Researcher: What makes this site on the target hard to bind?

Modeller: The target is the DUF4183 domain-containing protein from Bacillaceae, and the site mixes two kinds of surface. Much of it is greasy, built from isoleucine, leucine, valine and proline on loops and strand edges. Beside that lies a short helical stretch with an aspartate, and there are backbone groups that can take part in hydrogen bonds. A binder has to cover the greasy part with well-fitted nonpolar side chains and still satisfy the charge and the polar backbone.

Researcher: Which sequences are we discussing?

Modeller: The target chain comes first, then the 73-residue minibinder that serves as the first parent sequence.

Target: MNNNFCYCPPVPPTPPPPSNVLKAETSQYTAISDGVKTVYTNQDKVPEYSTSDILNPNDVSYINLFINGILQPATIYNVQPGSLQLLVDQSDIPRNGVPIILQFIKILSN
Starting binder: GRLYRIYKNANSVQLFYLFIQSGDPEIREKVKEFAKRVMGKKLLDLTQKDIEEYADEFREEMQEFIEENRERL

Predicted complex (target, then binder):
Amino acid sequence: MNNNFCYCPPVPPTPPPPSNVLKAETSQYTAISDGVKTVYTNQDKVPEYSTSDILNPNDVSYINLFINGILQPATIYNVQPGSLQLLVDQSDIPRNGVPIILQFIKILSN
Amino acid sequence: GRLYRIYKNANSVQLFYLFIQSGDPEIREKVKEFAKRVMGKKLLDLTQKDIEEYADEFREEMQEFIEENRERL
């Protein structure tokens, strides 16, 4: 007489639930003011303090500009692919040596 | 309105940062004028130490402007 029994294998653990926090990718473009120009390009990048060129704004979720470490309102600059323009008068250009940092944030979908 | 309450409740350092970060052209002109006249610096040359050092004087000077603009703030 054949001894048969059903084997029910162990249920694998359920995966953890998805996080309620969306992941983001960030990158940084850093340049140093020369005290003269209002337009910064990829050629002005300080590679040692940058993880990207000046990205296309349409490819990221939002952008922050820091000058001397201080967050600037969006009304004083314009970003295009490979180009940052400070919308300031010549008398308001930051002095030679002031760091200019663009932070790009891309919020990822699930 | 809401900005008036925020500005009245802010301490001196908070107020200075709020004004520096404002997109309002009149507020930015006040910061630029204060930085040039009192601190001898361009707005975009200010450091965090500069802001901390001059915050009390900045707040004192901005009180009249804040009150004069209460209705639109």

The structures and the outcomes are both computed, and no experiment has yet checked any of these effects.

Researcher: How does the starting binder meet the target?

Modeller: In the model, binder Q21 on helix 2 lies against target L71, and R28 on helix 3 covers I76. K32, also on helix 3, forms a salt bridge with target D92. The loop after helix 3 does much of the work. K42 sits against S91 and D92 and its side chain hydrogen-bonds to the backbone of I93, while L44 nestles against I67 and P94. D45 contacts R95 and hydrogen-bonds to its backbone; the backbones of D45 and L46 both hydrogen-bond to N68. On helix 4, I51 touches I70.

Researcher: The first variant combines I20Y+G23T+R28L+L46G. Positions 20 and 28 are on helices, 23 and 46 in loops. What happens?

Modeller: It scores below the parent sequence, which stays in place. In the parent, I20 lightly touches I70 and P73, G23 lightly touches P73 and T75, R28 covers I76, and the backbone of L46 bonds to N68. The model finds no reliable placement for the variant, so its new contacts can't be read. One possible factor is glycine's flexibility, which could loosen the loop at 46, but four mutations arrive together and none can be singled out.

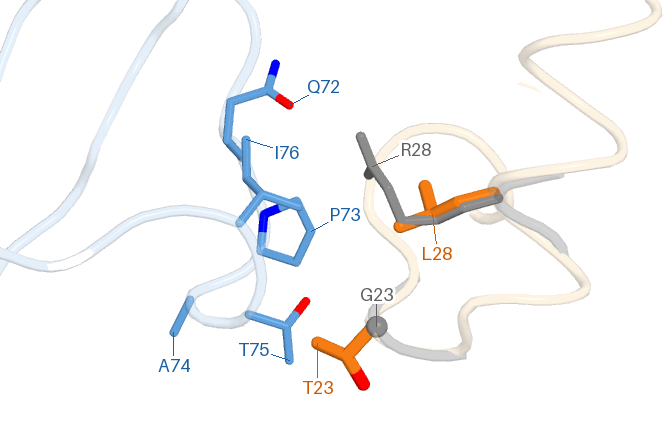
G23T and R28L laid onto the earlier design's pose, with the old side chains gray, the new ones orange and target residues P73, T75 and I76 among those in blue. Here and below, any dashes link polar atoms that lie close in one sampled model; the text follows the consensus of the predictions, so the two can differ.

Researcher: Next is K42T alone, in the loop beside the target's S91 and D92. Can a small polar side chain do lysine's job?

Modeller: The prediction says no: K42T is a poorer predicted binder, and the parent sequence is unchanged. K42 lies along S91 and D92 and reaches the backbone of I93 with a side-chain hydrogen bond. Threonine is shorter and has no charge, so it probably can't replace both the reach and the attraction to D92. The modelled complex loses its definition.

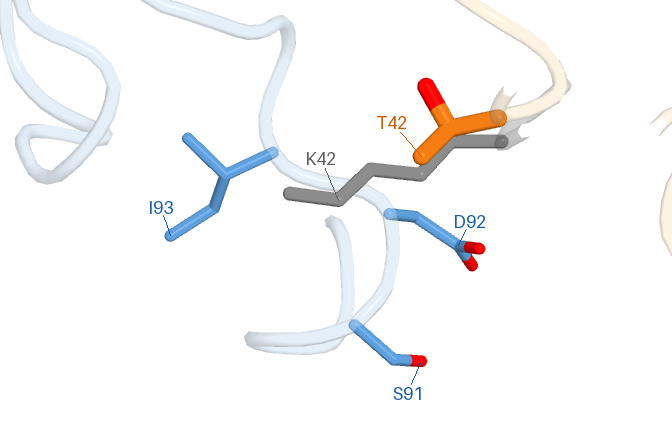
K42T beside target residues S91, D92 and I93.

Researcher: What about K42M+L46A? Methionine keeps much of lysine's length but drops the charge, and alanine trims the side chain at 46.

Modeller: The modelled interaction gets weaker, so the parent sequence still stands. Methionine can't make the hydrogen bond that K42 gives to the backbone of I93, nor can it offer a positive charge to D92. That plausibly contributes. L46 bonds to N68 through its backbone, which alanine also has, so the contacts don't show what L46A costs. The two effects remain tangled.

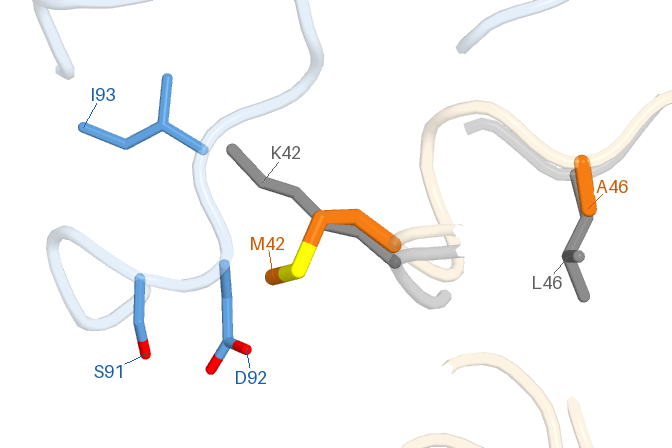
K42M and L46A laid onto the earlier design's pose, near target residues S91, D92 and I93.

Researcher: Now Q21N+L44R. One mutation shortens a polar side chain on helix 2, and the other puts a positive charge in the loop.

Modeller: This variant also scores below the parent sequence and isn't carried forward. Q21 rests on L71, while L44 fills the space against I67 and P94. Arginine's charge is a likely mismatch for that nonpolar pair, though Q21N may matter too. No dependable arrangement emerges for the changed binder.

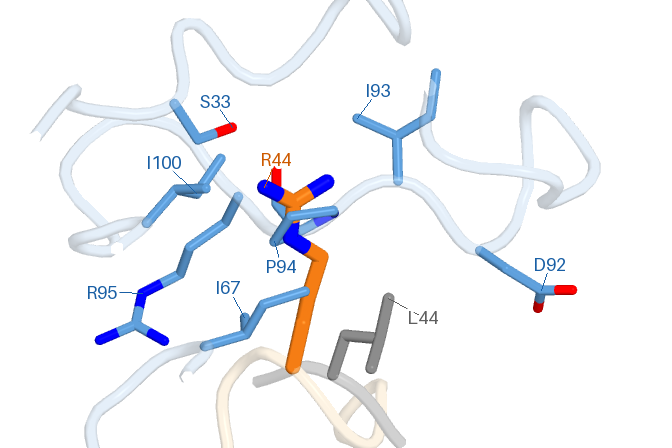
L44R laid onto the earlier design's pose, near target residues I67, I93 and P94.

Researcher: Then Q21K+L44E, with the opposite charge at 44?

Modeller: Reversing the sign doesn't rescue it; the pair is predicted to bind less well than the parent sequence, which is kept. Glutamate would face the same greasy I67 and P94, so charge of either sign looks unsuited there. Since Q21, the residue against L71, changes in both variants, that reading stays an inference.

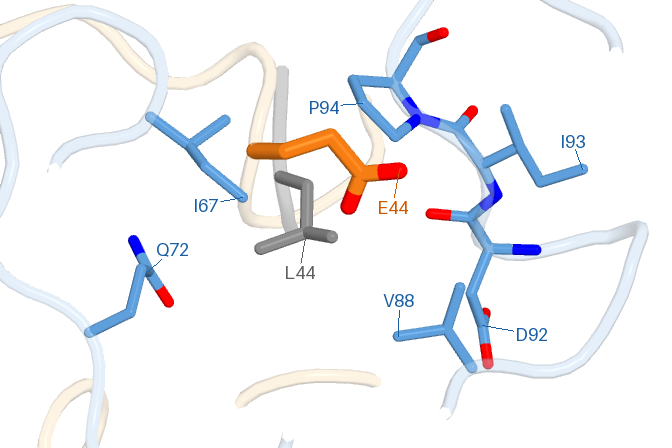
L44E laid onto the earlier design's pose, near target residues I67, I93 and P94.

Researcher: R28K is a single mutation on helix 3, next to I76. It keeps the positive charge. Is that enough?

Modeller: Apparently not. R28K is a poorer predicted binder, and the parent sequence remains R28. Arginine covers I76 in the parent, and lysine's slimmer end probably offers less surface for that contact. Retaining the charge alone doesn't preserve a well-defined complex in the model.

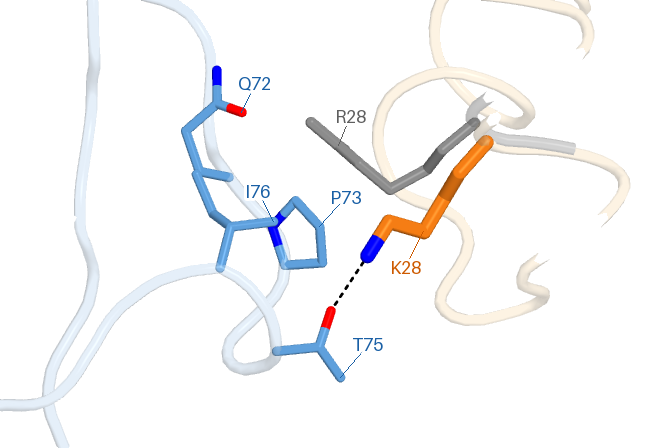
R28K near target residues P73, T75 and I76.

Researcher: The same position turns aromatic in R28W+L46F, which also enlarges the loop residue at 46. What does the model say?

Modeller: The variant scores above the parent sequence and replaces it. W28 still covers I76 and now reaches P73 as well; a broad aromatic side chain plausibly suits this nonpolar patch. F46 keeps the backbone hydrogen bond to N68, which doesn't depend on its side chain. K42 loses its contact with D92, so the gain isn't uniform across the interface. The two mutations come together, so the credit can't be divided.

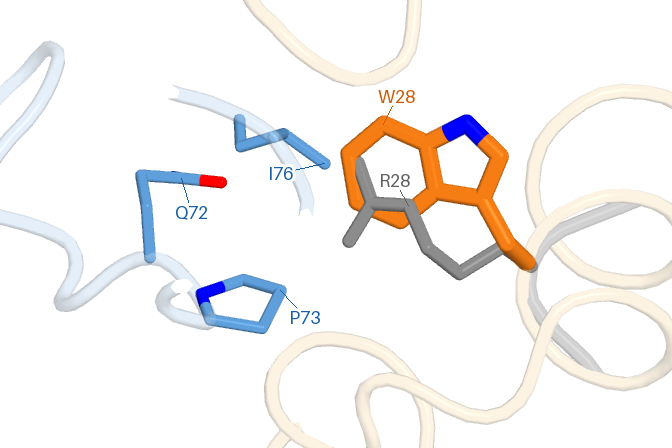
R28W near target residues P73 and I76.

Researcher: From that new parent, the next variant is Y17K+V31I+K36S+F46L. Position 46 returns to leucine, while 17, 31 and 36 lie on helices without steady target contacts. Does it matter?

Modeller: Yes, the modelled interaction gets stronger, and all four mutations enter the parent sequence. L46 makes the same backbone hydrogen bond to N68 that F46 made. The visible gain is elsewhere: I20, itself unchanged, now rests firmly on I70. The contacts don't reveal which mutation brings that about, or how much the three residues away from the target contribute.

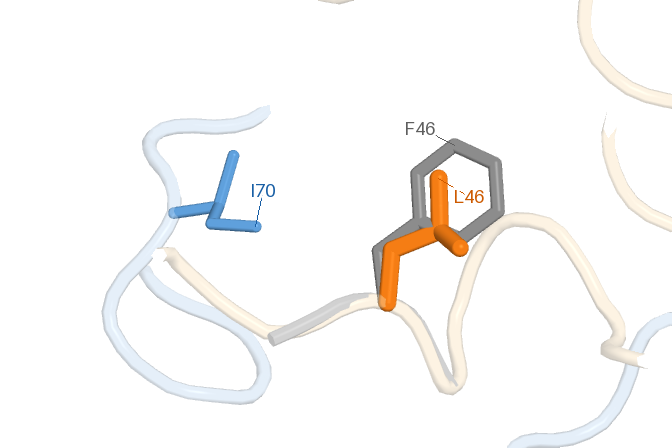
F46L near target residue I70.

Researcher: M39L is another change on helix 3 away from the target. Does swapping one nonpolar side chain for another register?

Modeller: Hardly at all. M39L scores about level with the parent sequence, so M39 is retained. Neither side chain has a steady contact with the target, and both are nonpolar and similar in size, which fits the flat result.

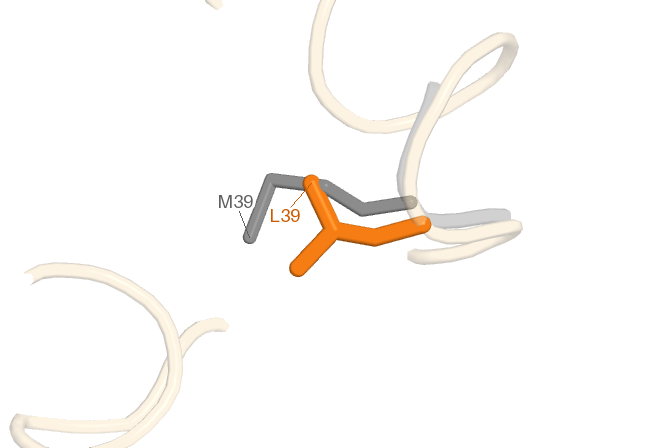
M39L, with no target residue close enough to be drawn.

Researcher: Next comes G23A+K42E+L44M+I51V. It touches two loops and helix 4, and includes a charge reversal beside D92.

Modeller: It falls far below the parent sequence, which doesn't change. K42 currently sits against S91 and bonds to the backbone of I93; glutamate there would bring a negative charge near the negative D92, a likely source of repulsion. L44 also gives up its place against I67 and P94, I51 its contact with I70, and G23 its light touch on P73 and T75. With no trustworthy pose to inspect, the large loss can't be shared out among the four.

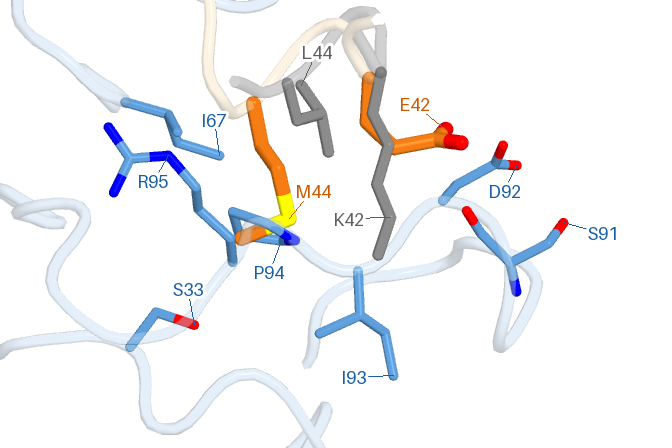
L44M and K42E laid onto the earlier design's pose, near target residues I67, S91, D92, I93 and P94.

Researcher: What about K32M+K42R? One lysine loses its charge; the other becomes arginine and keeps it.

Modeller: This is a much poorer predicted binder, and the parent sequence keeps both lysines. K32 forms the salt bridge with D92, and uncharged methionine can't. That is a plausible part of the loss. K42R retains a positive charge but changes the group that bonds to the backbone of I93, so it may contribute as well.

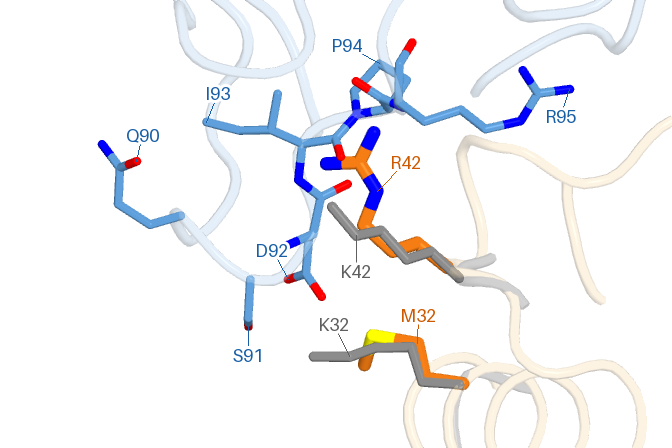
K42R and K32M laid onto the earlier design's pose, near target residues S91, D92 and I93.

Researcher: I20M+Q48M places two methionines near I70, one on helix 2 and one on helix 4. Does the flexible side chain adapt?

Modeller: The modelled interaction gets weaker, and the parent sequence holds. Here the pose can still be read. M20 spreads over I70, L71 and P73 but only lightly, where I20 sits firmly on I70. M48 keeps the slight touch on I70 that Q48 had. W28 also loses P73. Methionine's flexibility may make it a less settled partner at 20, though the pairing leaves some doubt.

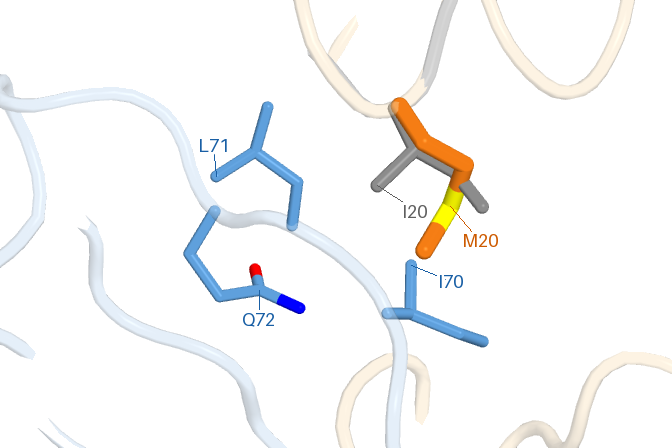
I20M near target residues I70, L71 and Q72.

Researcher: And I20A+K42R, which shrinks the side chain at 20 and brings arginine back to 42?

Modeller: It scores far below the parent sequence and is not kept. Alanine is probably too small to replace I20's contact with I70. K42R again alters the residue that bonds to the backbone of I93. Both variants containing K42R lose heavily, but each carries a second mutation at a contact residue, so arginine's own cost isn't isolated.

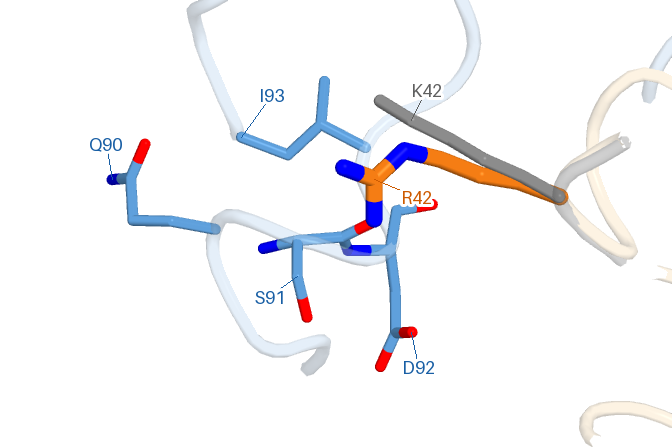
K42R laid onto the earlier design's pose, near target residues S91, D92 and I93.

Researcher: L44W is on its own. The loop leucine against I67 and P94 becomes a large aromatic. Does more nonpolar surface help here?

Modeller: No, the predicted binding drops sharply, and L44 stays in the parent sequence. Tryptophan is nonpolar enough for these neighbours, so its bulk is the likelier problem. The model no longer gives a dependable complex.

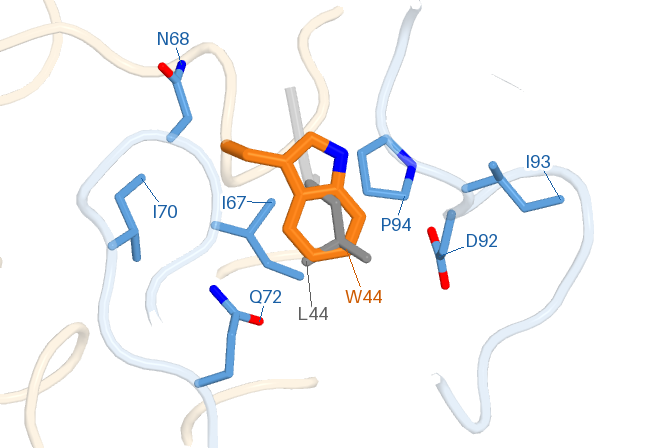
L44W near target residues I67, I93 and P94.

Researcher: Then L44V, also alone, goes the other way in size.

Modeller: That too is a far poorer predicted binder, leaving the parent sequence as it was. Valine is nonpolar but smaller than leucine, and perhaps fills the space against I67 and P94 less well. Together, the two single mutations suggest that size matters here as well as greasiness.

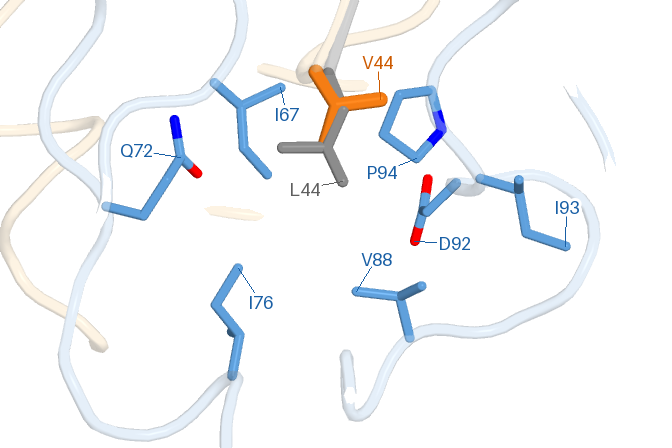
L44V near target residues I67, I93 and P94.

Researcher: L18E puts a negative charge on helix 2, at a position with no steady target contact. What does it do?

Modeller: It scores far above the parent sequence and becomes the new parent. The contacts don't explain why: neither L18 nor E18 steadily touches the target. K42 shifts from S91 back to D92 while keeping its hydrogen bond to the backbone of I93, but that small change can't account for the size of the gain with any certainty.

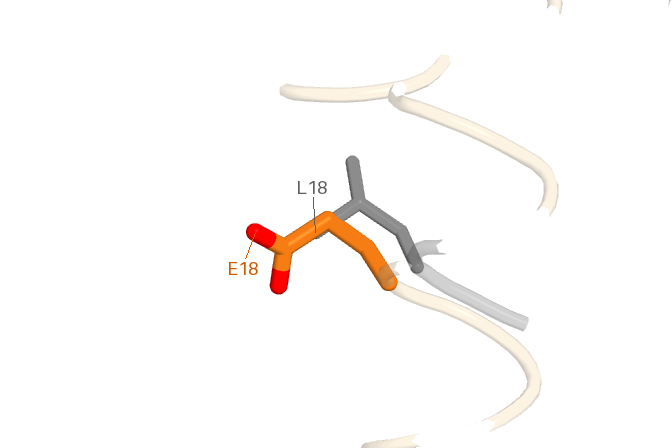
L18E, with no target residue close enough to be drawn.

Researcher: Which sequence is the best overall, then?

Modeller: The one carrying L18E. Relative to the starting binder it has Y17K+L18E+R28W+V31I+K36S, with L46 back to its original leucine, and it is predicted to bind far better than the start.

Final binder: GRLYRIYKNANSVQLFKEFIQSGDPEIWEKIKEFASRVMGKKLLDLTQKDIEEYADEFREEMQEFIEENRERL

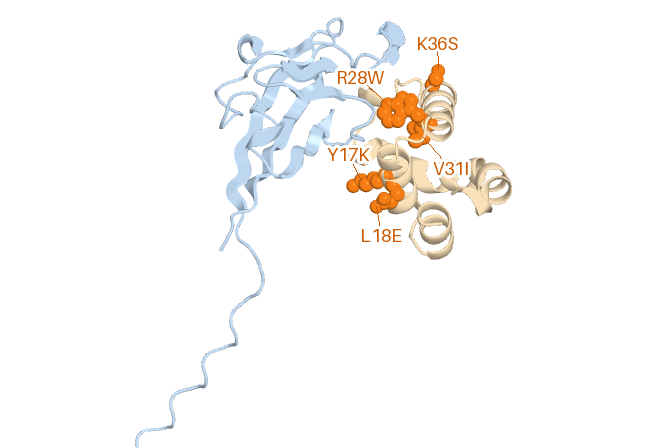
The whole final complex, with the target pale blue, the binder pale orange and the side chains that differ from the start as orange spheres.

Researcher: What does this target want from a binder?

Modeller: The predictions favor leucine at 44, against I67 and P94. Valine and tryptophan each lose heavily alone, and arginine, glutamate and methionine lose in combinations, so avoid charge there and don't assume any nonpolar side chain will do.

At 42 they favor lysine, which serves D92 and the backbone of I93. Threonine fails alone; methionine, glutamate and arginine fail only in company. Lysine at 32 suits D92 through its salt bridge, although its one replacement, methionine, was paired with K42R.

At 28, a broad aromatic over P73 and I76 looks favorable, while lysine alone is poorer than arginine. Tryptophan's own share of the gain is unproven. Isoleucine at 20 is the best choice seen against I70, with tyrosine, methionine and alanine all losing in combinations. Keeping I51 against I70 and Q21 against L71 is sensible, but their replacements were never isolated.

D45 was never varied, so its bonds to N68 and R95 are a reason to keep it, not a tested rule. At 46 the backbone bond to N68 is what shows; leucine and phenylalanine both preserve it, while glycine and alanine appear only in losing combinations.

Finally, positions away from the target deserve attention too. L18E brings a large predicted gain without touching the target, so contacts alone are an incomplete guide.